# Questions on a Minibinder for a Peroxiredoxin Family Protein

The target is a bacterial peroxiredoxin family protein.

Target sequence: MSDRVSTPDNRVVVFLHSGEYDRVHQGLSIAAAATAAGRRVEVYLFWWALERFLLDRLDEPDFAGREDVADRFEARGMPTVRALLEHVRDSGLGTVAGCTGSLGALGSESKAGDSGIDVWLGWSAILQRTAGVADRFYL

Starting binder, the first template: SVRRVFDNAIVALHVFPGNEKVQREVLEALKKFYEEIKNDPEALKEFKKLLKLFYEKNAYQLSEEVRKELEEFVKEVVN

Structure prediction before any mutation:
């Protein structure tokens, strides 16, 4: 037997492409909810979402064209993206992966080592690892 | 750290909106942490600051009962 039989694979996969704070926040809210339900979660960072992480812009909600929402977000004590990310990591059920193709396209290789990203993967590896996962969210 | 304790509380309320059991667990976690750090002046100063902010910004998420308990805790700690 080449693989162990275990609980059904009910992991959650979140693909984050957009750099907009609300989309990254939504993706990590899904991830936090998955870990609270005892499910493994894999967060994959591409392009502008990856860039936000590399630039460490996780505590500064910016809602282009919606300053009223930004003000309410702060006033209503919403968790930041950083707070959600730390929760996911502290659960022991979350993995954050960065796309090497996106990293190269951004020219940001020097920032990769200090980013807090757990693993760096190319598209073929990401495709293979996420094959057959039912709960996939692309944001 | 003191900031992380409050971040975890805020995330729990966000993930489980309206869940009174979670709200009570959050309050108990804050009280337990207070007992662990109350003799450390720097940690206590930061805890008081963040507890006031948590009450001001997050109390609306709590049931009336839990909100009253939090209010009593804030009065005990901040005063």
């Amino acid at each position: 037997m080449s693989d162990r039989v275990s609980t059904p694979d009910n992991r959650v996969v979140v693909f984050l492409h957009s750099g907009e704070y609300d989309r990254v926040h939504q993706g990590l809210s899904i991830a936090a909810a998955a870990t609270a339900a005892g499910r493994r979660v894999e967060v994959y960072l591409f392009w502008w979402a990856l860039e936000r992480f590399l630039l460490d812009r996780l505590d500064e909600p910016d809602f282009a064209g919606r300053e009223d929402v930004a003000d309410r977000f702060e006033a209503r004590g919403m968790p930041t993206v950083r707070a959600l990310l730390e929760h996911v990591r502290d659960s022991g059920l979350g993995t954050v992966a960065g796309c090497t193709g996106s990293l190269g396209a951004l020219g940001s290789e020097s920032k990769a080592g200090d980013s807090g990203i757990d693993v760096w993967l190319g598209w073929s590896a990401i495709l293979q690892r996420t094959a057959g996962v039912a709960d996939r969210f692309y944001l | 750290s003191v900031r992380r304790v409050f971040d975890n509380a805020i995330v729990a309320l966000h993930v489980f909106p309206g869940n009174e059991k979670v709200q009570r667990e959050v309050l108990e976690a804050l009280k337990k942490f207070y007992e662990e750090i109350k003799n450390d002046p720097e940690a206590l100063k930061e805890f008081k600051k963040l507890l006031k902010l948590f009450y001001e910004k997050n109390a609306y998420q709590l049931s009336e009962e839990v909100r009253k308990e939090l209010e009593e805790f804030v009065k005990e700690v901040v005063n």

Nothing here was made or tested in a laboratory; the structures and the effects on binding are all computed predictions.

## N8T and I10W

Might the variant carrying N8T and I10W be expected to bind the target more poorly?

Prediction: Yes, much poorer binding is expected, so the template stays as it is. Both residues sit on the binder's helix 1. In the template, N8 only grazes the target's H87 and D90, while I10 rests against the target's P79. The model cannot place the variant reliably, so its new contacts can't be read. One possible reason is that W10 is too bulky for the spot I10 fills beside P79, but the two changes came together and neither can be blamed alone.

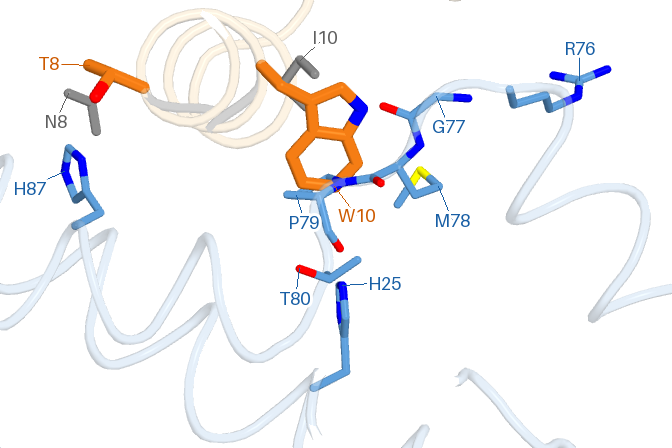
Close-up of N8T and I10W, with the old side chains gray, the new ones orange and target residues including H25, G77, P79 and H87 blue. Each close-up shows one of several predicted models, with close polar atoms joined by dashes; a bond that most other predictions lack is treated as absent in the text.

## V15A and Y60L

What are V15A and Y60L, made together, likely to do to binding?

Prediction: Likely diminish it, by a wide margin; neither change is kept. In the template, V15 on helix 1 lies against the target's A32 and A33. Y60, on helix 3, touches the target's R76 and hydrogen-bonds to its backbone. Leucine has no polar group to make that bond, and alanine offers less greasy surface than valine. Either loss could matter, but the variant's predicted pose is too uncertain to show which does.

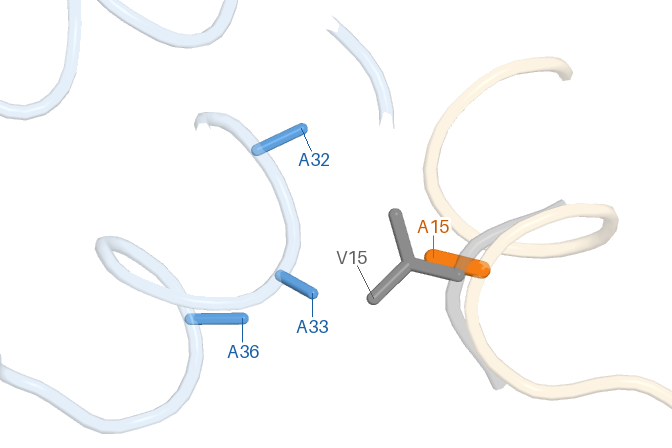
Close-up of V15A laid onto the template's pose, with target residues A32, A33 and A36.

## N8H and H14Y

Good or bad for binding: N8H together with H14Y?

Prediction: Good. The variant is expected to bind better, and it becomes the new template. On helix 1, N8 had only a slight contact with the target's H87 and D90; H8 sits against both and hydrogen-bonds to them. Further along, H14 had a hydrogen bond to the target's S29 and a contact with P79. Y14 keeps both and also reaches H25, M78 and L84. The larger aromatic ring probably helps it cover more of the target, though the pair doesn't reveal how much each change contributes.

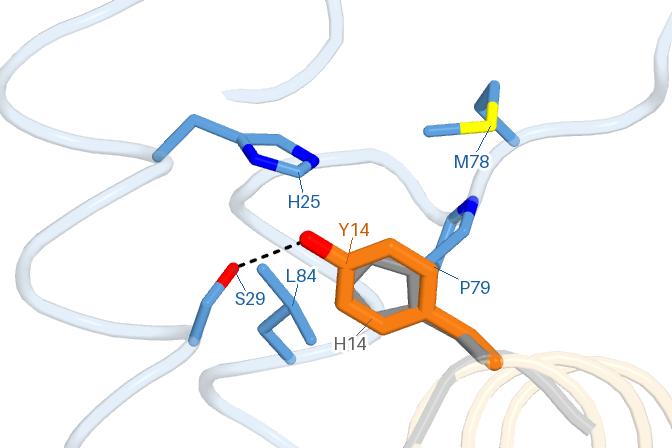
Close-up of H14Y, with target residues H25, S29, M78, P79 and L84.

## R4E and Y60D

Is it true, as my colleague thinks, that the variant with R4E and Y60D binds the target more poorly than the template? I would value your opinion.

Prediction: Yes, your colleague is right, and the predicted loss is large. The template is unchanged. R4, on helix 1, forms salt bridges with the target's E86 and D90. E4 instead places a negative charge near the negative E86, which likely repels it. On helix 3, Y60 gives up its contact with R76 and its hydrogen bond to that residue's backbone, and D60 finds no lasting partner. With both ends altered, the damage can't be divided between them.

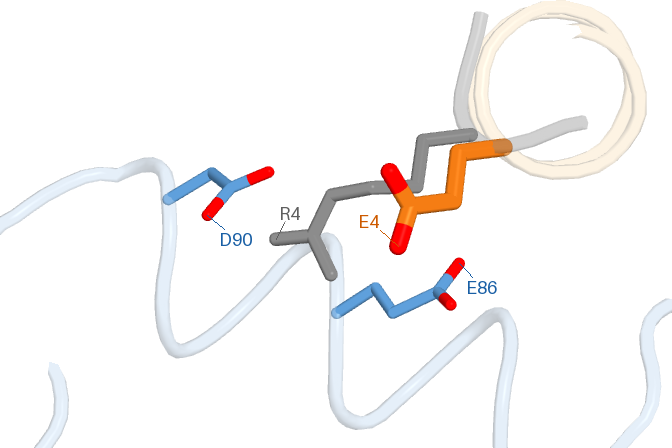
Close-up of R4E, with target residues E86 and D90.

## D7V

Might the D7V variant be expected to bind the target more poorly?

Prediction: No; it should bind better, and V7 joins the template. D7, on helix 1, touches the target's A83 but carries a negative charge close to the target's E86, also negative. V7 keeps the contact with A83 and has no charge. Relief from that repulsion is a reasonable inference, since this is the only change. It outweighs a small cost nearby, where V11 loses its contact with A83.

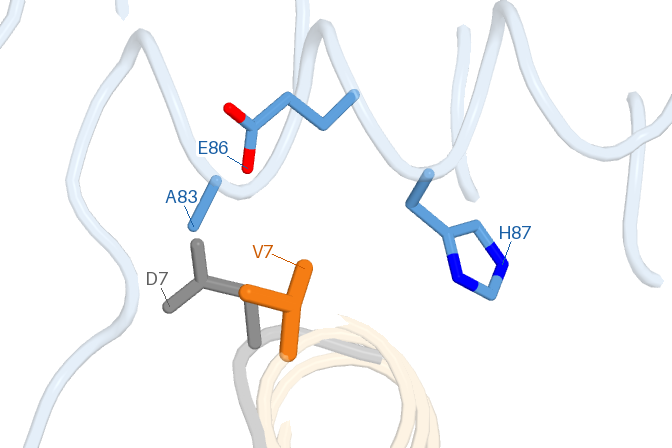
Close-up of D7V, with target residues A83, E86 and H87.

## Y14A and Y60L

What are Y14A and Y60L likely to do to binding when combined?

Prediction: Likely diminish it severely, so the template keeps both tyrosines. Y14 touches the target's H25, S29, M78, P79 and L84 and hydrogen-bonds to S29; Y60 sits against R76. Alanine is far too small to cover what a tyrosine covers, which probably costs a good deal at position 14. Still, Y60L is present too, and the model gives no dependable pose from which to separate them.

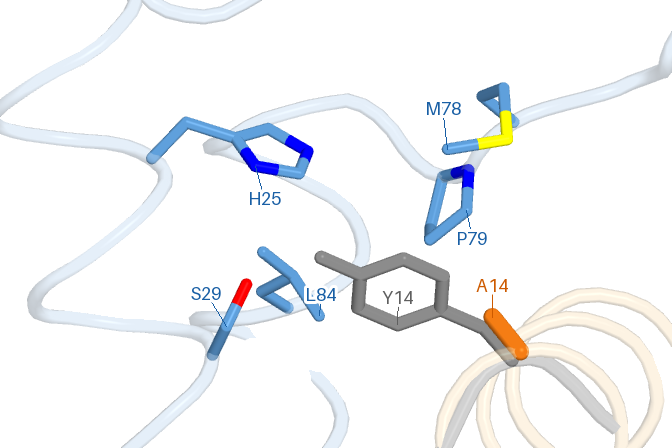
Close-up of Y14A laid onto the template's pose, with target residues H25, S29, M78, P79 and L84.

## Y14H and V15I

Good or bad for binding: Y14H with V15I?

Prediction: Neither good nor bad. Binding is expected to be about the same, and the template is retained. H14 keeps the hydrogen bond to the target's S29 and the contact with P79, but loses H25, M78 and L84. I15 holds on to A32 and A33, just as V15 does. Histidine, also aromatic and polar, may preserve enough of tyrosine's role, or the two changes may offset each other; the pair leaves this open.

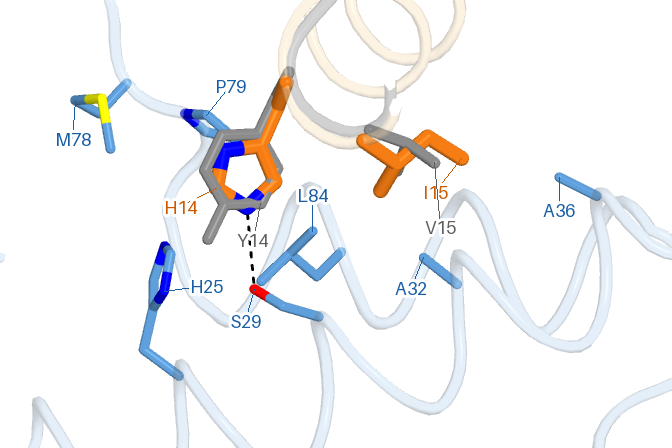
Close-up of Y14H and V15I, with target residues including H25, S29, A32, P79 and L84.

## V7R and K57V

Is it true, as my colleague thinks, that the variant with V7R and K57V binds the target more poorly than the template? I would value your opinion.

Prediction: Yes, I agree, and by a large margin; the template stands. R7 does gain a salt bridge with the target's E86, but it also lies near the positively charged R82, and R3 loses its own salt bridge with E86. On helix 3, K57 has a salt bridge with the target's E74, a hydrogen bond to that residue's backbone and a contact with G77. V57, uncharged, keeps none of these and touches R76 instead. V15 also loses A32 and A33. The lost charge pairing probably contributes, but the shares are unknown.

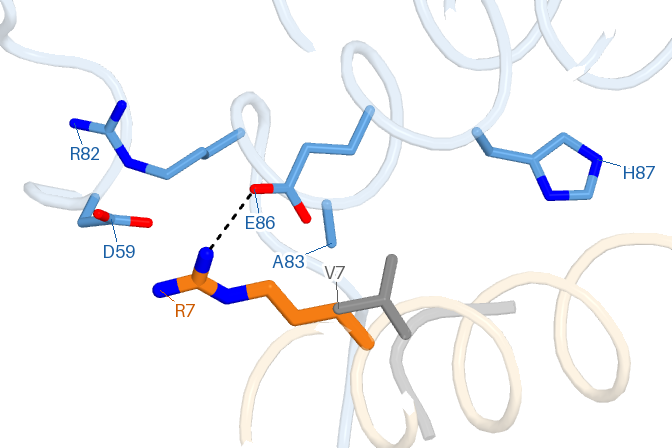
Close-up of V7R, with target residues D59, R82, A83, E86 and H87.

## V11L and Y14V

Might the variant with V11L and Y14V be expected to bind the target more poorly?

Prediction: Yes, much poorer binding is expected, and neither change is adopted. In the template, V11 lies against the target's L84 and H87, one helical turn before Y14 with its broad set of contacts. Valine at 14 can't form a side-chain hydrogen bond to S29 and has no aromatic ring, a likely handicap. Whether the longer L11 also does harm is unclear, because the model doesn't settle on a pose.

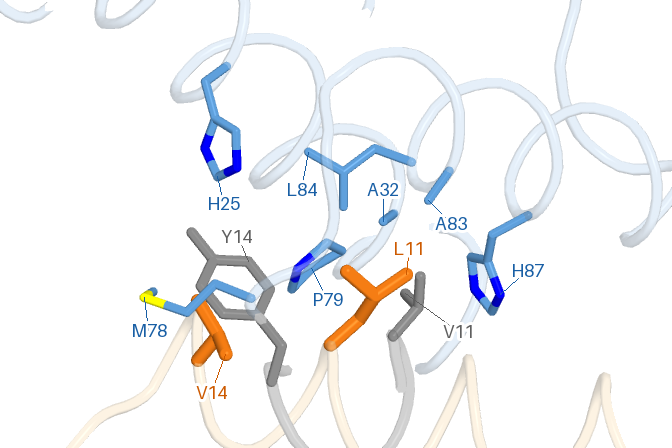
Close-up of V11L and Y14V, with target residues including H25, M78, P79, L84 and H87.

## V15A

What is V15A likely to do to binding?

Prediction: Likely diminish it greatly, so V15 remains in the template. This time the change stands alone. V15 touches the target's A32 and A33; A15 makes no steady contact with the target. The smaller side chain probably leaves too little greasy surface to meet these two alanines. That makes V15 important in its own right, whatever Y60L added when the two were paired.

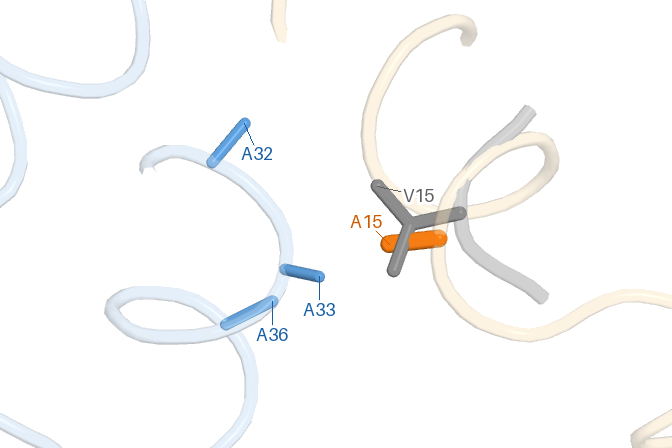
Close-up of V15A, with target residues A32, A33 and A36.

## F16L and Y55F

Good or bad for binding: F16L plus Y55F?

Prediction: Good. Better binding is expected, and both changes enter the template. The direct contacts explain little: F16, in the loop after helix 1, touches the target's A36, and so does L16. Position 55, on helix 3, has no steady target contact before or after. Elsewhere, V11 regains P79 and A83, and N58 forms a hydrogen bond to the backbone of G77. Why these gains appear, and which change matters, the contacts don't say.

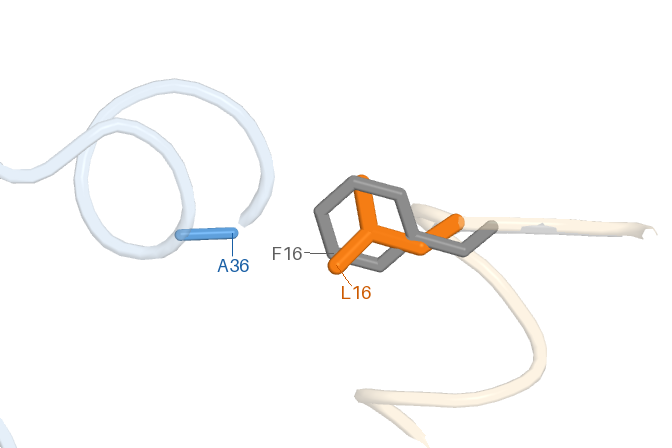
Close-up of F16L, with target residue A36.

## R4E and N58S

Is it true, as my colleague thinks, that the variant with R4E and N58S binds the target more poorly than the template? I would value your opinion.

Prediction: Yes, poorer binding is expected, and the template doesn't change. E4 replaces salt bridges to the target's E86 and D90 with a negative charge near D90, likely an unfavorable pairing. On helix 3, N58 had been hydrogen-bonded to the backbone of G77, while the shorter S58 makes no steady contact. Both losses point the same way, so this pair can't rank them.

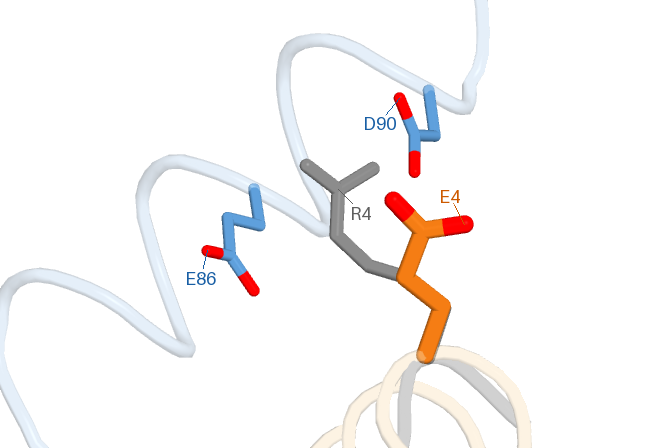
Close-up of R4E in this variant, with target residues E86 and D90.

## R4K

Might the R4K variant be expected to bind the target more poorly?

Prediction: No; binding should be similar, and the template keeps arginine. K4 retains the salt bridge with the target's D90 but loses the one with E86, and V11 loses P79. Keeping a positive charge opposite these acidic residues is probably what matters most here, since the lysine variant holds its ground with fewer contacts.

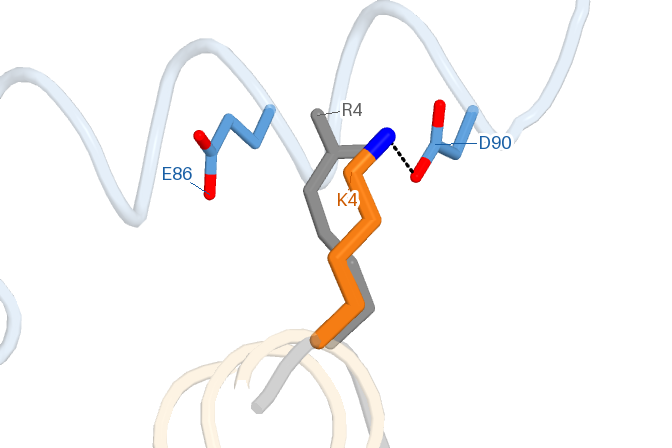
Close-up of R4K, with target residues E86 and D90.

## R4E

What is R4E likely to do to binding?

Prediction: Likely diminish it, so R4 stays. With no second change involved, the result belongs to this position. R4's salt bridges with E86 and D90 disappear, and E4 leaves a negative charge close to both. Like charges repel, which fits the predicted loss, just as lysine's positive charge fits its near-equal standing.

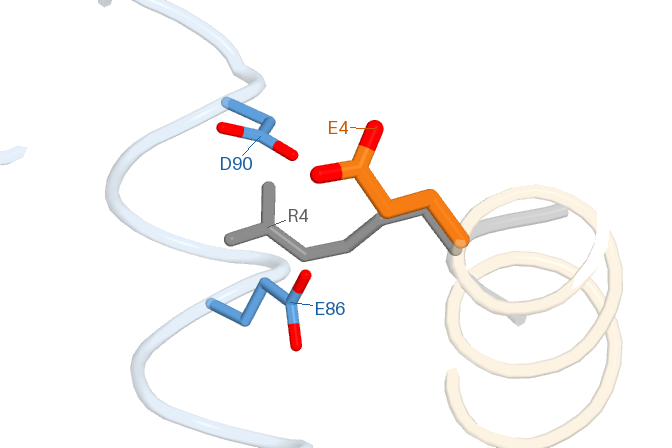
Close-up of R4E as a single change, with target residues E86 and D90.

## K57Y

Good or bad for binding: K57Y?

Prediction: Bad, and strongly so; K57 is kept. The lysine forms a salt bridge with the target's E74, hydrogen-bonds to its backbone and touches G77. Tyrosine has no positive charge to pair with E74, which is a likely reason for the loss. The variant's own contacts can't be trusted, because its predicted placement is uncertain.

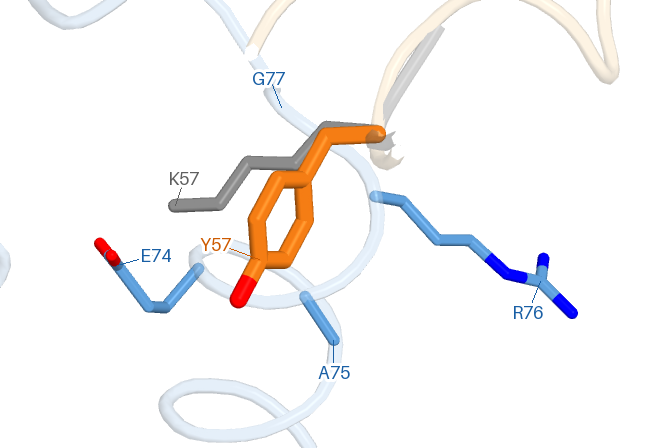
Close-up of K57Y laid onto the template's pose, with target residues E74, A75, R76 and G77.

## R3E and N58E

Is it true, as my colleague thinks, that the variant with R3E and N58E binds the target more poorly than the template? I would value your opinion.

Prediction: Yes, far more poorly, and the template is left alone. R3, near the start of helix 1, has a salt bridge with the target's E86; E3, now negative, has no steady contact. E58 merely grazes R76 and G77, without N58's hydrogen bond to the backbone of G77. V11, L16 and Y60 each lose a contact as well. Reversing the charge at position 3 probably hurts, but N58E may share the blame.

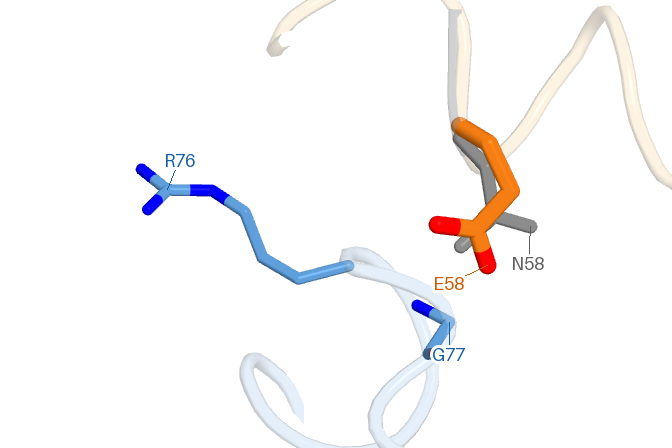
Close-up of N58E, with target residues R76 and G77.

## V11W

Might the V11W variant be expected to bind the target more poorly?

Prediction: Yes, much more poorly, so V11 remains. The valine touches the target's P79, A83, L84 and H87. Tryptophan is also greasy but far larger, and it is probably too big for a place that valine fills. This is a single change, so the loss is its own, even though no reliable pose shows how it arises.

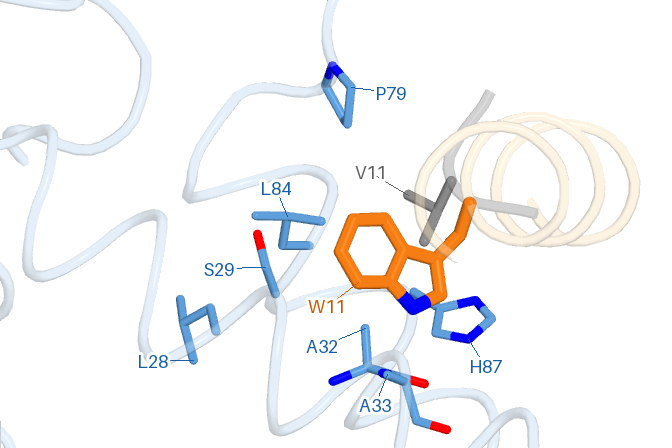
Close-up of V11W, with target residues including S29, A33, P79, L84 and H87.

## Y14N and V15N

What are Y14N and V15N likely to do to binding?

Prediction: Likely diminish it sharply; the template keeps Y14 and V15. Y14 covers the target's H25, S29, P79 and L84, and V15 meets A32 and A33. Asparagine is polar, a poor match for the alanines beside position 15, and it lacks tyrosine's aromatic ring at 14. The model finds no convincing pose, and the two effects remain entangled.

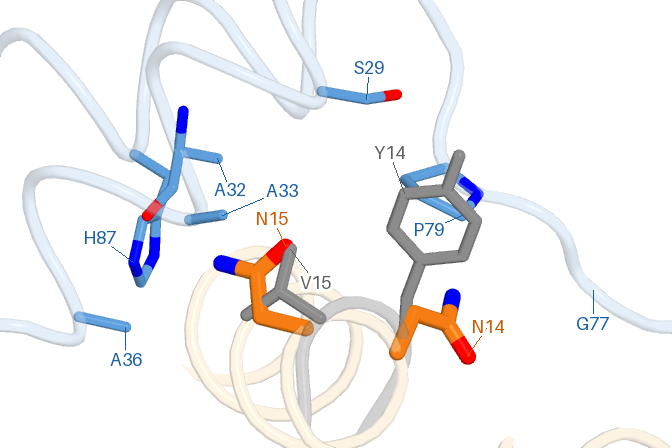
Close-up of Y14N and V15N laid onto the template's pose, with target residues including S29, A32, A33 and P79.

## Y14F and N58V

Good or bad for binding: Y14F with N58V?

Prediction: Bad; weaker binding is expected, and the template holds. F14 still touches the target's H25, P79 and L84 and adds M78, but without a hydroxyl it loses the hydrogen bond to S29. V58 barely meets G77 and can't replace N58's hydrogen bond to that residue's backbone. Lost polar contacts are the likely cause, at one position or both.

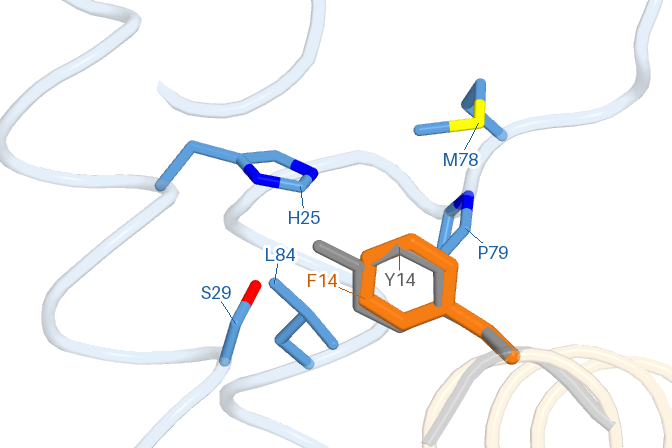
Close-up of Y14F, with target residues H25, S29, M78, P79 and L84.

## The Final Design

The best design is the last template, which carries N8H, H14Y, D7V, F16L and Y55F. Its predicted improvement over the starting binder is large.

Final binder: SVRRVFVHAIVALYVLPGNEKVQREVLEALKKFYEEIKNDPEALKEFKKLLKLFFEKNAYQLSEEVRKELEEFVKEVVN

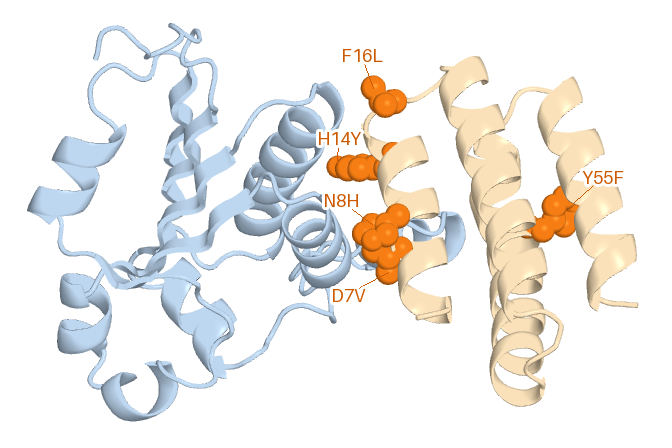
The whole final complex, with the target pale blue, the binder pale orange and the side chains that differ from the start shown as orange spheres.

## What This Target Wants from a Binder

The predictions favor a helix 1 that is greasy in its middle and positive near its start. Position 15 needs a branched, greasy side chain against A32 and A33: alanine alone is costly, while isoleucine looks tolerable in its one pairing. Position 11 suits valine, and tryptophan should be avoided. Position 7 does better with valine than with aspartate, which sits too near E86.

Position 4 calls for a positive charge facing E86 and D90. Arginine and lysine are predicted to be similar, and glutamate is a poor choice. R3 probably serves the same acidic patch, though its replacement was only seen alongside another change.

At position 14, an aromatic side chain that can also hydrogen-bond to S29 seems the safest choice. Tyrosine and histidine come out close, whereas alanine, valine, asparagine and phenylalanine all appear in losing pairs. H8 arrived with Y14, so its separate value is unknown, as are those of L16 and F55.

On helix 3, K57 should stay positive to pair with E74; tyrosine alone is predicted to be very damaging there. N58 and Y60, which hydrogen-bond to the backbones of G77 and R76, are best left in place, with the caution that they were only ever changed in company.